# Designing a minibinder against an archaeal proteasome regulatory subunit

A tryptophan on a helix near the target's N-terminus is the landmark of this site, which continues across neighboring beta strands. The target is the ATP-dependent 26S proteasome regulatory subunit from Methanosarcinaceae, possibly just one domain of it.

Target sequence: MTKAGLWMRKRALIDTEPSITDEKAVEILKEFMSSQPPIGEEKASTVKVLSSSLVWKEDNEDKTRLAWWIRFIDSSFERDDSLPASVLIDAHSGEMLLFDYSRN

The binder has 82 residues and four helices.

Starting design: MSLDELVSELFSLYEDFLENSSINPEAFEELVEVFVRILSGLSRRDREEVLRRVKRALEREFGGIFADLEEDFFEIVEEELQ

The predicted pose of the binder on its target:
Amino acid sequence: MTKAGLWMRKRALIDTEPSITDEKAVEILKEFMSSQPPIGEEKASTVKVLSSSLVWKEDNEDKTRLAWWIRFIDSSFERDDSLPASVLIDAHSGEMLLFDYSRN
Amino acid sequence: MSLDELVSELFSLYEDFLENSSINPEAFEELVEVFVRILSGLSRRDREEVLRRVKRALEREFGGIFADLEEDFFEIVEEELQ
Repeated sequence: MTKAGLWMRKRALIDTEPSITDEKAVEILKEFMSSQPPIGEEKASTVKVLSSSLVWKEDNEDKTRLAWWIRFIDSSFERDDSLPASVLIDAHSGEMLLFDYSRN
Repeated sequence: MSLDELVSELFSLYEDFLENSSINPEAFEELVEVFVRILSGLSRRDREEVLRRVKRALEREFGGIFADLEEDFFEIVEEELQ
């Protein structure tokens, strides 16, 4: 089996219709940020979503997940040339798979 | 077409794929085919340079959050170019 064929086969068993909307994923993001002491509710309230899209993400156990990829900024982003933050939220469970809040 | 233009085009195609169709296996396969077609028309030296620059631009833009997908994609592309 080719590498491309294996790639496709692993994903063929996963429902590509999300169980949660991207709007719900944004709510989950803000709630998570509100609960993180270095960030807090005030910064979480300033979140500006730049984009949302569905992606595949392998978790730490090599299980493939359908995820909402949300790119965002908040009031702590100091420069125009700062890269946005990203979050990957499982599109079925709402589980936070990755939270990349560091500036690049 | 210059190498700069090819790098920009390939980067844009990958970015558009990520944003709009990354879960679609036909889109993945089509993108592999486009990369292979474009890169196979270059000398080995130019091909290696374009690939290096596209990968660098992707890392700069996305910070490696899609390292698993990128690894699979470029491994397949590079295997097809052999």

All structures and effects on binding described here come from a prediction model, with nothing measured in a laboratory. Each design is compared with the running best, initially the starting design, and edits always refer to the binder.

## The strand face and the binder's fourth helix

Q: What does L18Y/R60D/D72N/I76V do?

A: It is computed to be strongly unfavorable. Originally, binder D72 lies against target W7 and binder I76 against target K3 and A4, while the other edited residues only graze the target. The edited binder cannot be placed reliably, so contacts cannot identify the cause.

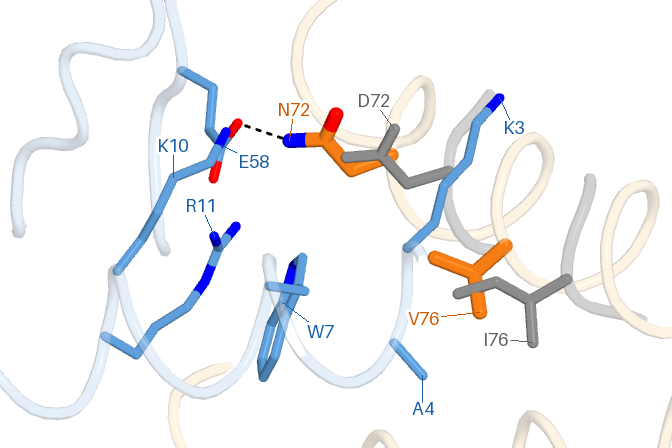
D72N/I76V near target K3, A4 and W7, with old side chains gray, new ones orange and target residues blue. In every panel, a dashed line is a polar contact in that particular model; the description keeps to bonds found in a majority of the models.

Q: How does I23V/I65N fare?

A: The computed effect is strongly unfavorable. In the binder's loop, V23 keeps its hydrophobic neighbors but loses the backbone hydrogen bond to target W56. Binder N65 gains a hydrogen bond to target D100 but leaves target W69, and binder D68 loses its bonds to target K57 and E58. Either edit could be responsible.

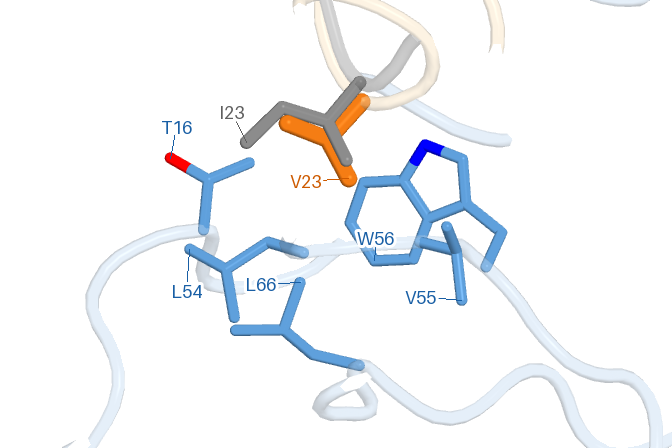
I23V beside target L54, V55, W56 and L66.

Q: What follows from E19Q/E61D/F66L/D68E?

A: This design is computed to be unfavorable. Binder Q19 leaves target W69, and the shorter D61 gives up the salt bridge to target R71. Binder L66 keeps its partners, and E68 still pairs with target K57. The losses around target W69 and R71 are a plausible cause.

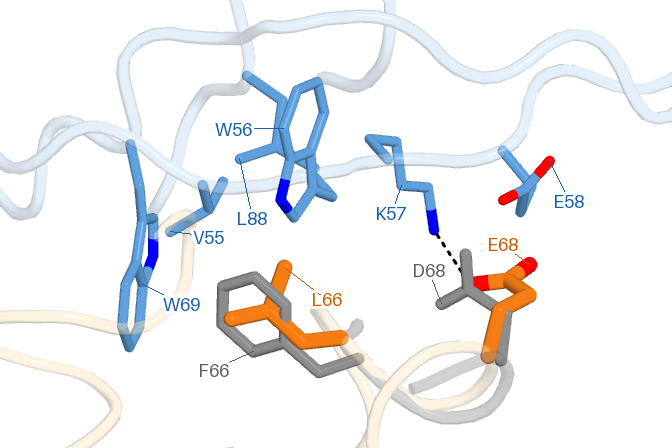
F66L/D68E with target V55, K57, E58, W69 and L88.

## Opposite the target's K3

Q: What happens with E75D, in helix 4?

A: The edit is computed to be favorable and enters the running best. The shorter acid loses its salt bridge to target K3. Elsewhere, binder R60 and E61 gain backbone hydrogen bonds to target R103, while binder I65 leaves target W69. A shift in seating may explain the gain, since the local contact does not.

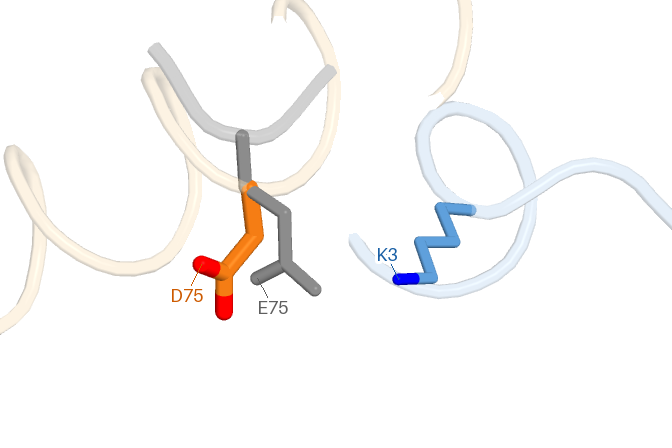
E75D next to target K3.

Q: And D75W at the same position?

A: Tryptophan is computed to be unfavorable, so D75 stays. The large ring rests against target K3, which aspartate hardly reaches. That added contact does not explain the result.

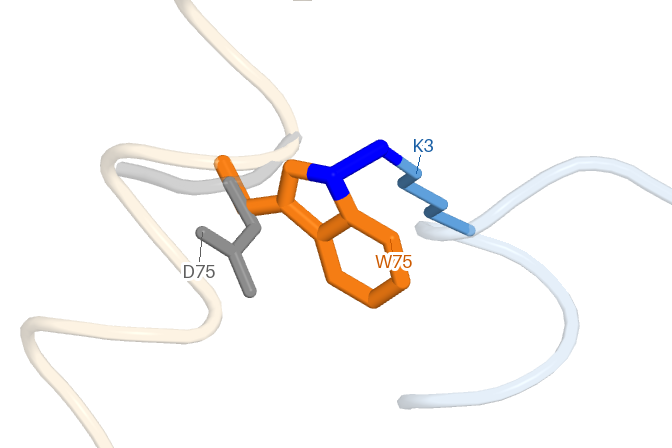
D75W next to target K3.

## Around the target's W69 and W7

Q: What is the effect of E19Y/E61M/F62W/E79A?

A: Together they are computed to be unfavorable. Binder Y19 and W62 still meet target W69, and binder A79 still meets target K3. However, binder E19 and E61 both form salt bridges with target R71 in the running best, and their neutral replacements cannot, which may account for the decline.

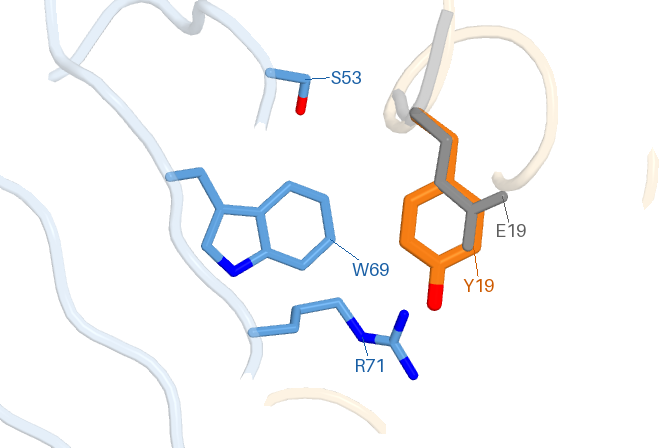
E19Y with target S53, W69 and R71.

Q: How about E19D/F62I/F66K/I76P?

A: The outcome is computed to be strongly unfavorable, and no dependable complex emerges. Binder F62 and F66 previously lay against target W69. Lysine brings charge to a hydrophobic patch and proline can disrupt helix 4, but neither explanation is tested alone.

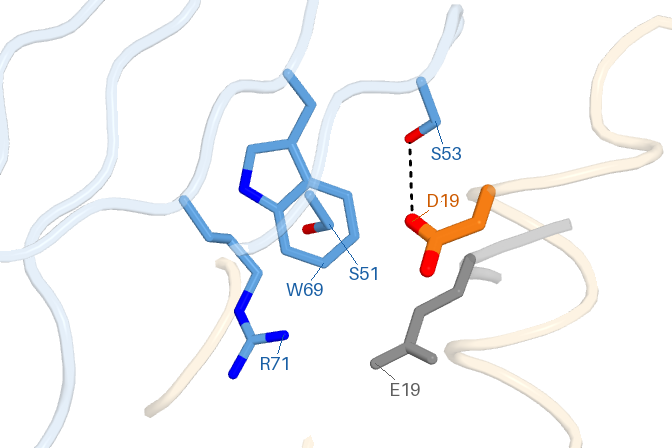
E19D near target S51, S53, W69 and R71.

Q: What does E29F/A67S change?

A: The pair is computed to be favorable, and both edits carry forward. In helix 2, E29 touches only target M8, whereas F29 spans target A4, W7 and M8, a nonpolar surface suited to a phenyl ring. Binder position 67 makes no lasting contact before or after, so F29 is the likelier contributor, though unproven. The backbone bonds to target R103 disappear.

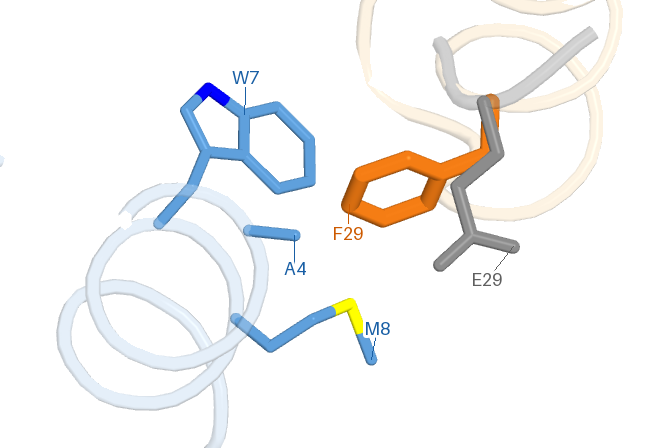
E29F against target A4, W7 and M8.

Q: Where does F28L/I65Y lead?

A: To a design computed to be strongly unfavorable, with no trustworthy placement. Beforehand, binder F28 contacts target W7, and binder I65 sits among target L88, L98 and D100. Losing an aromatic partner and crowding the strand face are both possible causes.

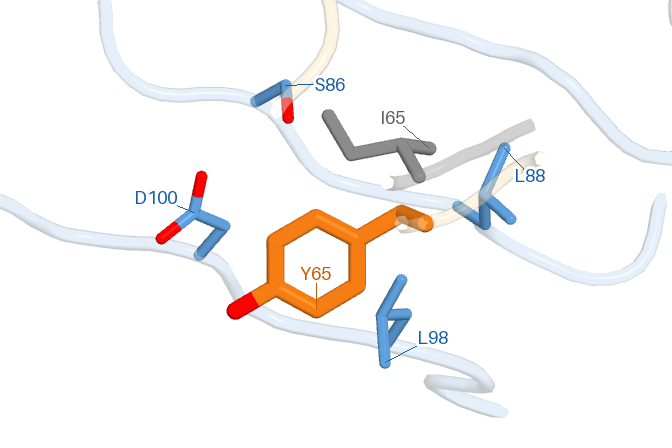
I65Y among target S86, L88, L98 and D100.

Q: What does I76Q do alone?

A: This single edit is computed to be strongly unfavorable. Isoleucine fits against target K3 and A4, while glutamine only skims target T2 and A4. Binder D68 also loses its bonds to target K57 and E58, suggesting that a hydrophobic residue at 76 helps seat the whole of helix 4.

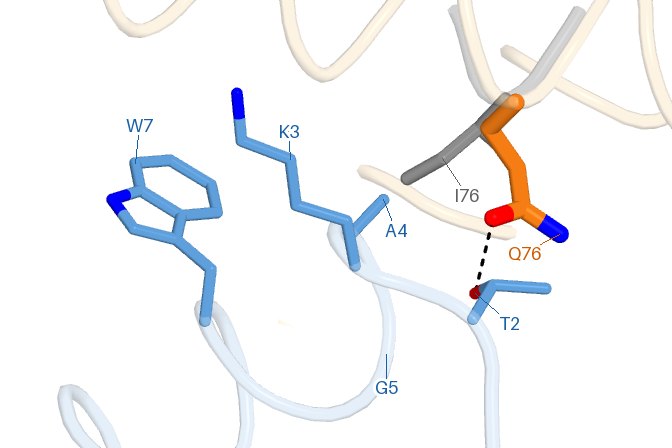
I76Q by target T2, K3, A4 and W7.

Q: How does F66Y compare?

A: The added hydroxyl is computed to be unfavorable. Phenylalanine nestles against target V55, W69 and L88, but tyrosine holds no consistent contact, and binder I65 loses its backbone bond to target K57. This nonpolar patch probably accommodates a polar tip poorly.

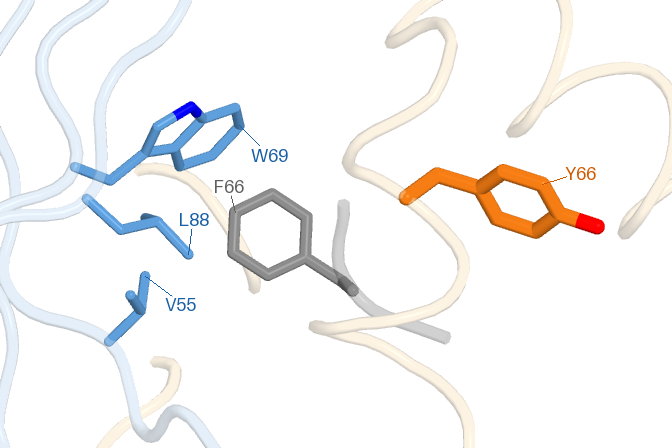
F66Y with target V55, W69 and L88.

Q: What comes of L18I/S22G/F35Y/I65M?

A: The set is computed to be favorable and joins the running best. Binder I18 adds target V55 to its contact with W69. Flexible M65 leaves target D100 and reaches W69 and S86, retaining L88, L98 and the backbone bond to K57. Binder G22 loses serine's hydrogen bond to target L54, and binder position 35 stays off the interface. Fuller hydrophobic coverage of the strands may be the benefit, but no edit can be credited alone.

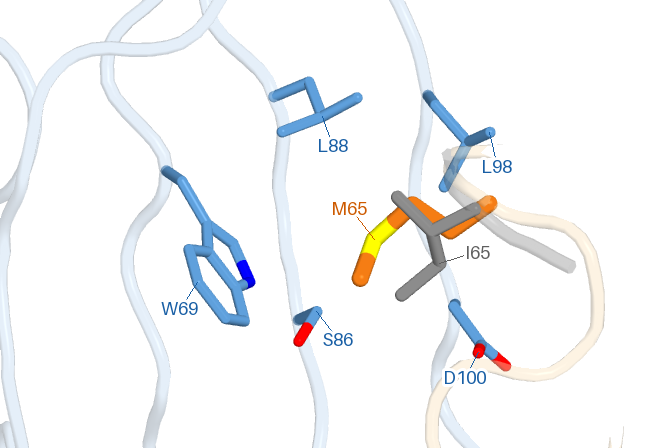
I65M among target W69, S86, L88, L98 and D100.

Q: What about F29L/F62Y/L69K/D72S?

A: These edits are computed to be unfavorable. Binder L29 retains only target M8, binder K69 turns from target W7 toward V55 and W56, and binder S72 scarcely reaches W7 and lacks aspartate's salt bridge to target R11. Binder Y62 keeps target W69. Uncovering W7 seems the common thread.

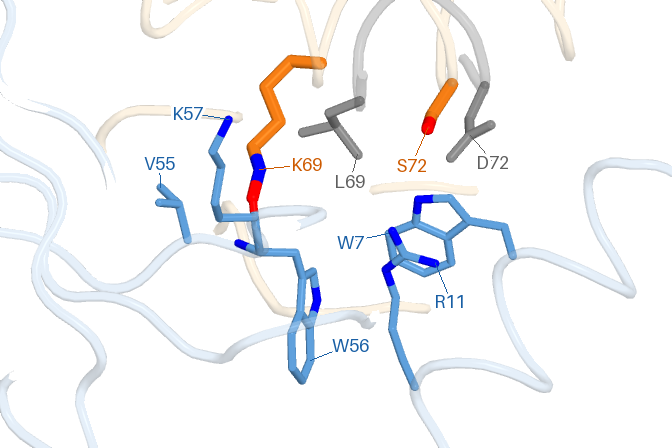
L69K/D72S near target W7, R11, V55 and W56.

## The binder's loop and the surrounding helices

Q: How does I23A/E61R/I76S/E79Q turn out?

A: It is computed to be strongly unfavorable. Binder A23 loses target T16, L66 and the backbone bond to W56, while binder S76 barely reaches target A4. Binder R61 puts a positive charge beside target R71, and binder Q79 moves from target K3 to T2. Lost packing and repulsion probably combine.

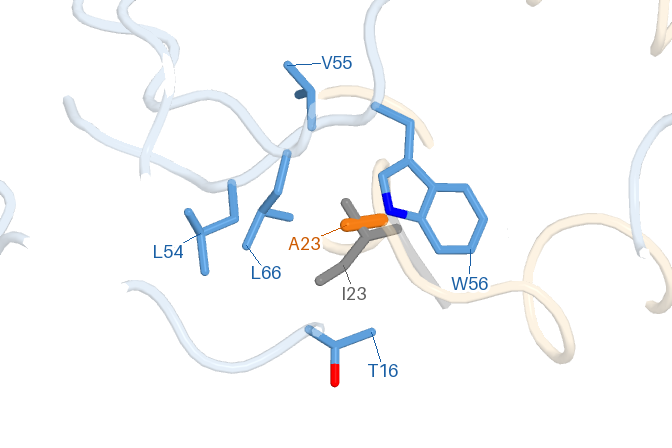
I23A beside target T16, L54, V55, W56 and L66.

Q: What results from F28H/E61A/F66L/I76T?

A: A strongly unfavorable change is computed, and the binder's position becomes uncertain. The edits put more polar side chains where binder F28 and I76 met target W7, shrink F66 and remove an acid facing target R71. Their separate costs are unknown.

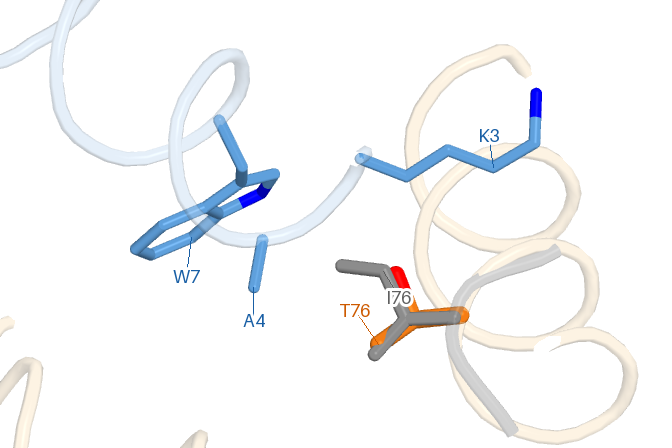
I76T laid onto the earlier design's pose, near target K3, A4 and W7.

Q: What does F29W do in helix 2?

A: The larger ring is computed to be unfavorable. It keeps target A4 and M8 but loses W7, and binder I23 loses its backbone bond to target W56. Glutamate and leucine here also miss W7, so phenylalanine seems the best fit among those tried.

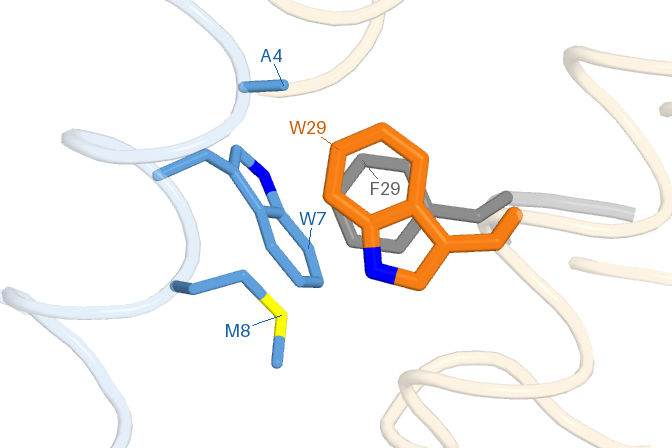
F29W against target A4, W7 and M8.

Q: How does the loop take G22A?

A: The edit is computed to be about neutral, and G22 stays. Glycine only brushes target L54 and W56, whereas alanine contacts target V55. Meanwhile binder I18 loses V55 and binder I23 loses its bond to W56, so gains and losses may cancel.

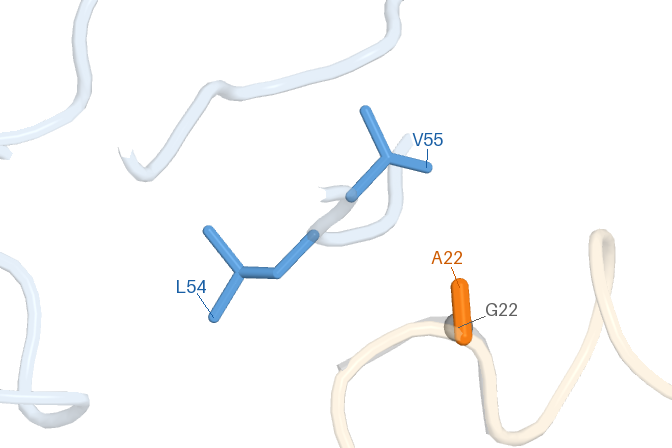
G22A beside target L54 and V55.

Q: What is the effect of L51I/D75E?

A: Essentially no change is computed, and neither edit is kept. Binder position 51 has no persistent target contact either way. E75 turns a simple contact with target K3 into a salt bridge, which again brings no evident advantage.

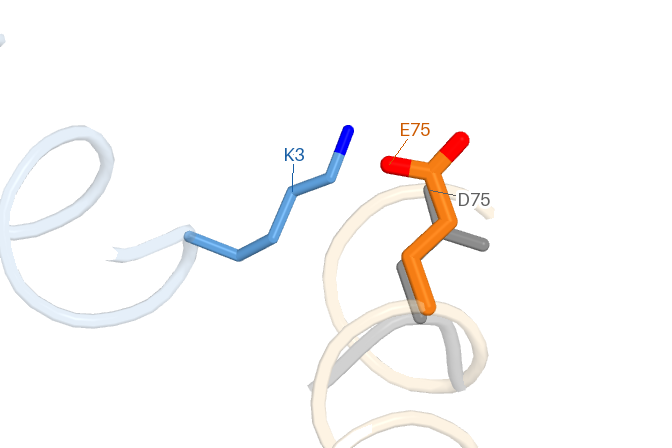
D75E next to target K3.

Q: How does F28M/F62A fare?

A: This pair is computed to be strongly unfavorable. Binder M28 still touches target W7, but binder A62 loses target W69 and only grazes D100. Removing the ring at 62 is the more visible loss, although methionine may also be a poor substitute at 28.

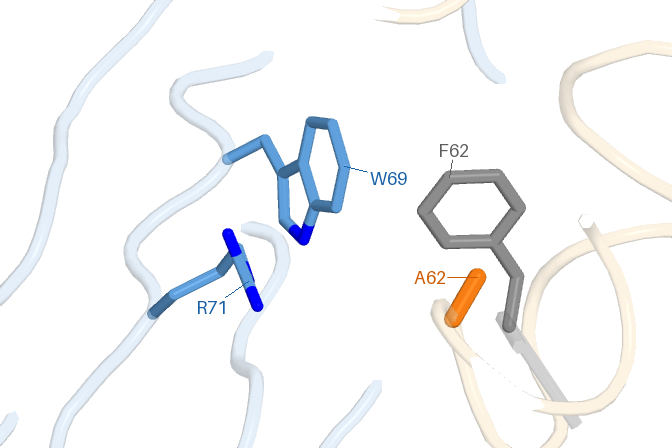
F62A with target W69 and R71.

## The whole interface

The best design overall carries L18I/S22G/E29F/F35Y/I65M/A67S/E75D. It is computed to be far more favorable than the start, with a confidently predicted interface.

Final design: MSLDELVSELFSLYEDFIENSGINPEAFFELVEVYVRILSGLSRRDREEVLRRVKRALEREFGGMFSDLEEDFFDIVEEELQ

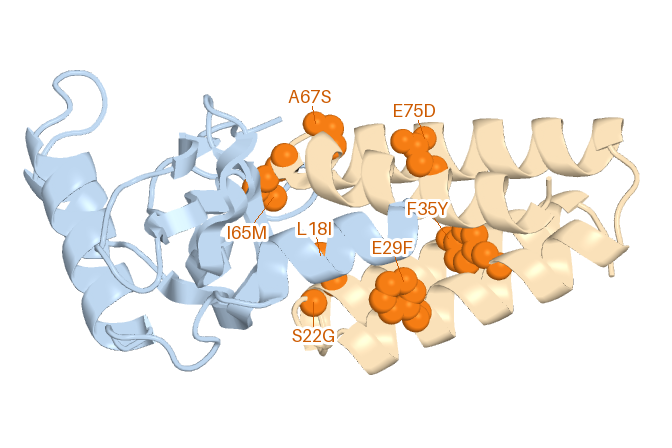
The final complex, with the target pale blue, the binder pale orange and side chains that differ from the start as orange spheres.

The predictions favor hydrophobic coverage of target W7 and W69. Around W7, the binder supplies F28, F29, L69 and I76, and single edits support phenylalanine over tryptophan at 29 and isoleucine over glutamine at 76. Around W69, it supplies aliphatic I18, flexible M65 and aromatic F62 and F66, while loop residue I23 adds packing and a backbone bond to target W56. Apart from F66, these strand-facing preferences rest on combined edits.

At the edges, the favored designs keep acids opposite target bases: binder E19 and E61 at R71, D68 at K57, and D72 at R11. A salt bridge from binder position 75 to target K3 appears dispensable. The predictions argue against polar groups at binder positions 66 and 76 and tryptophan at 29 or 75, and, less directly, against shrinking I23, removing the rings at 28 and 62, or giving up the acids facing target R71.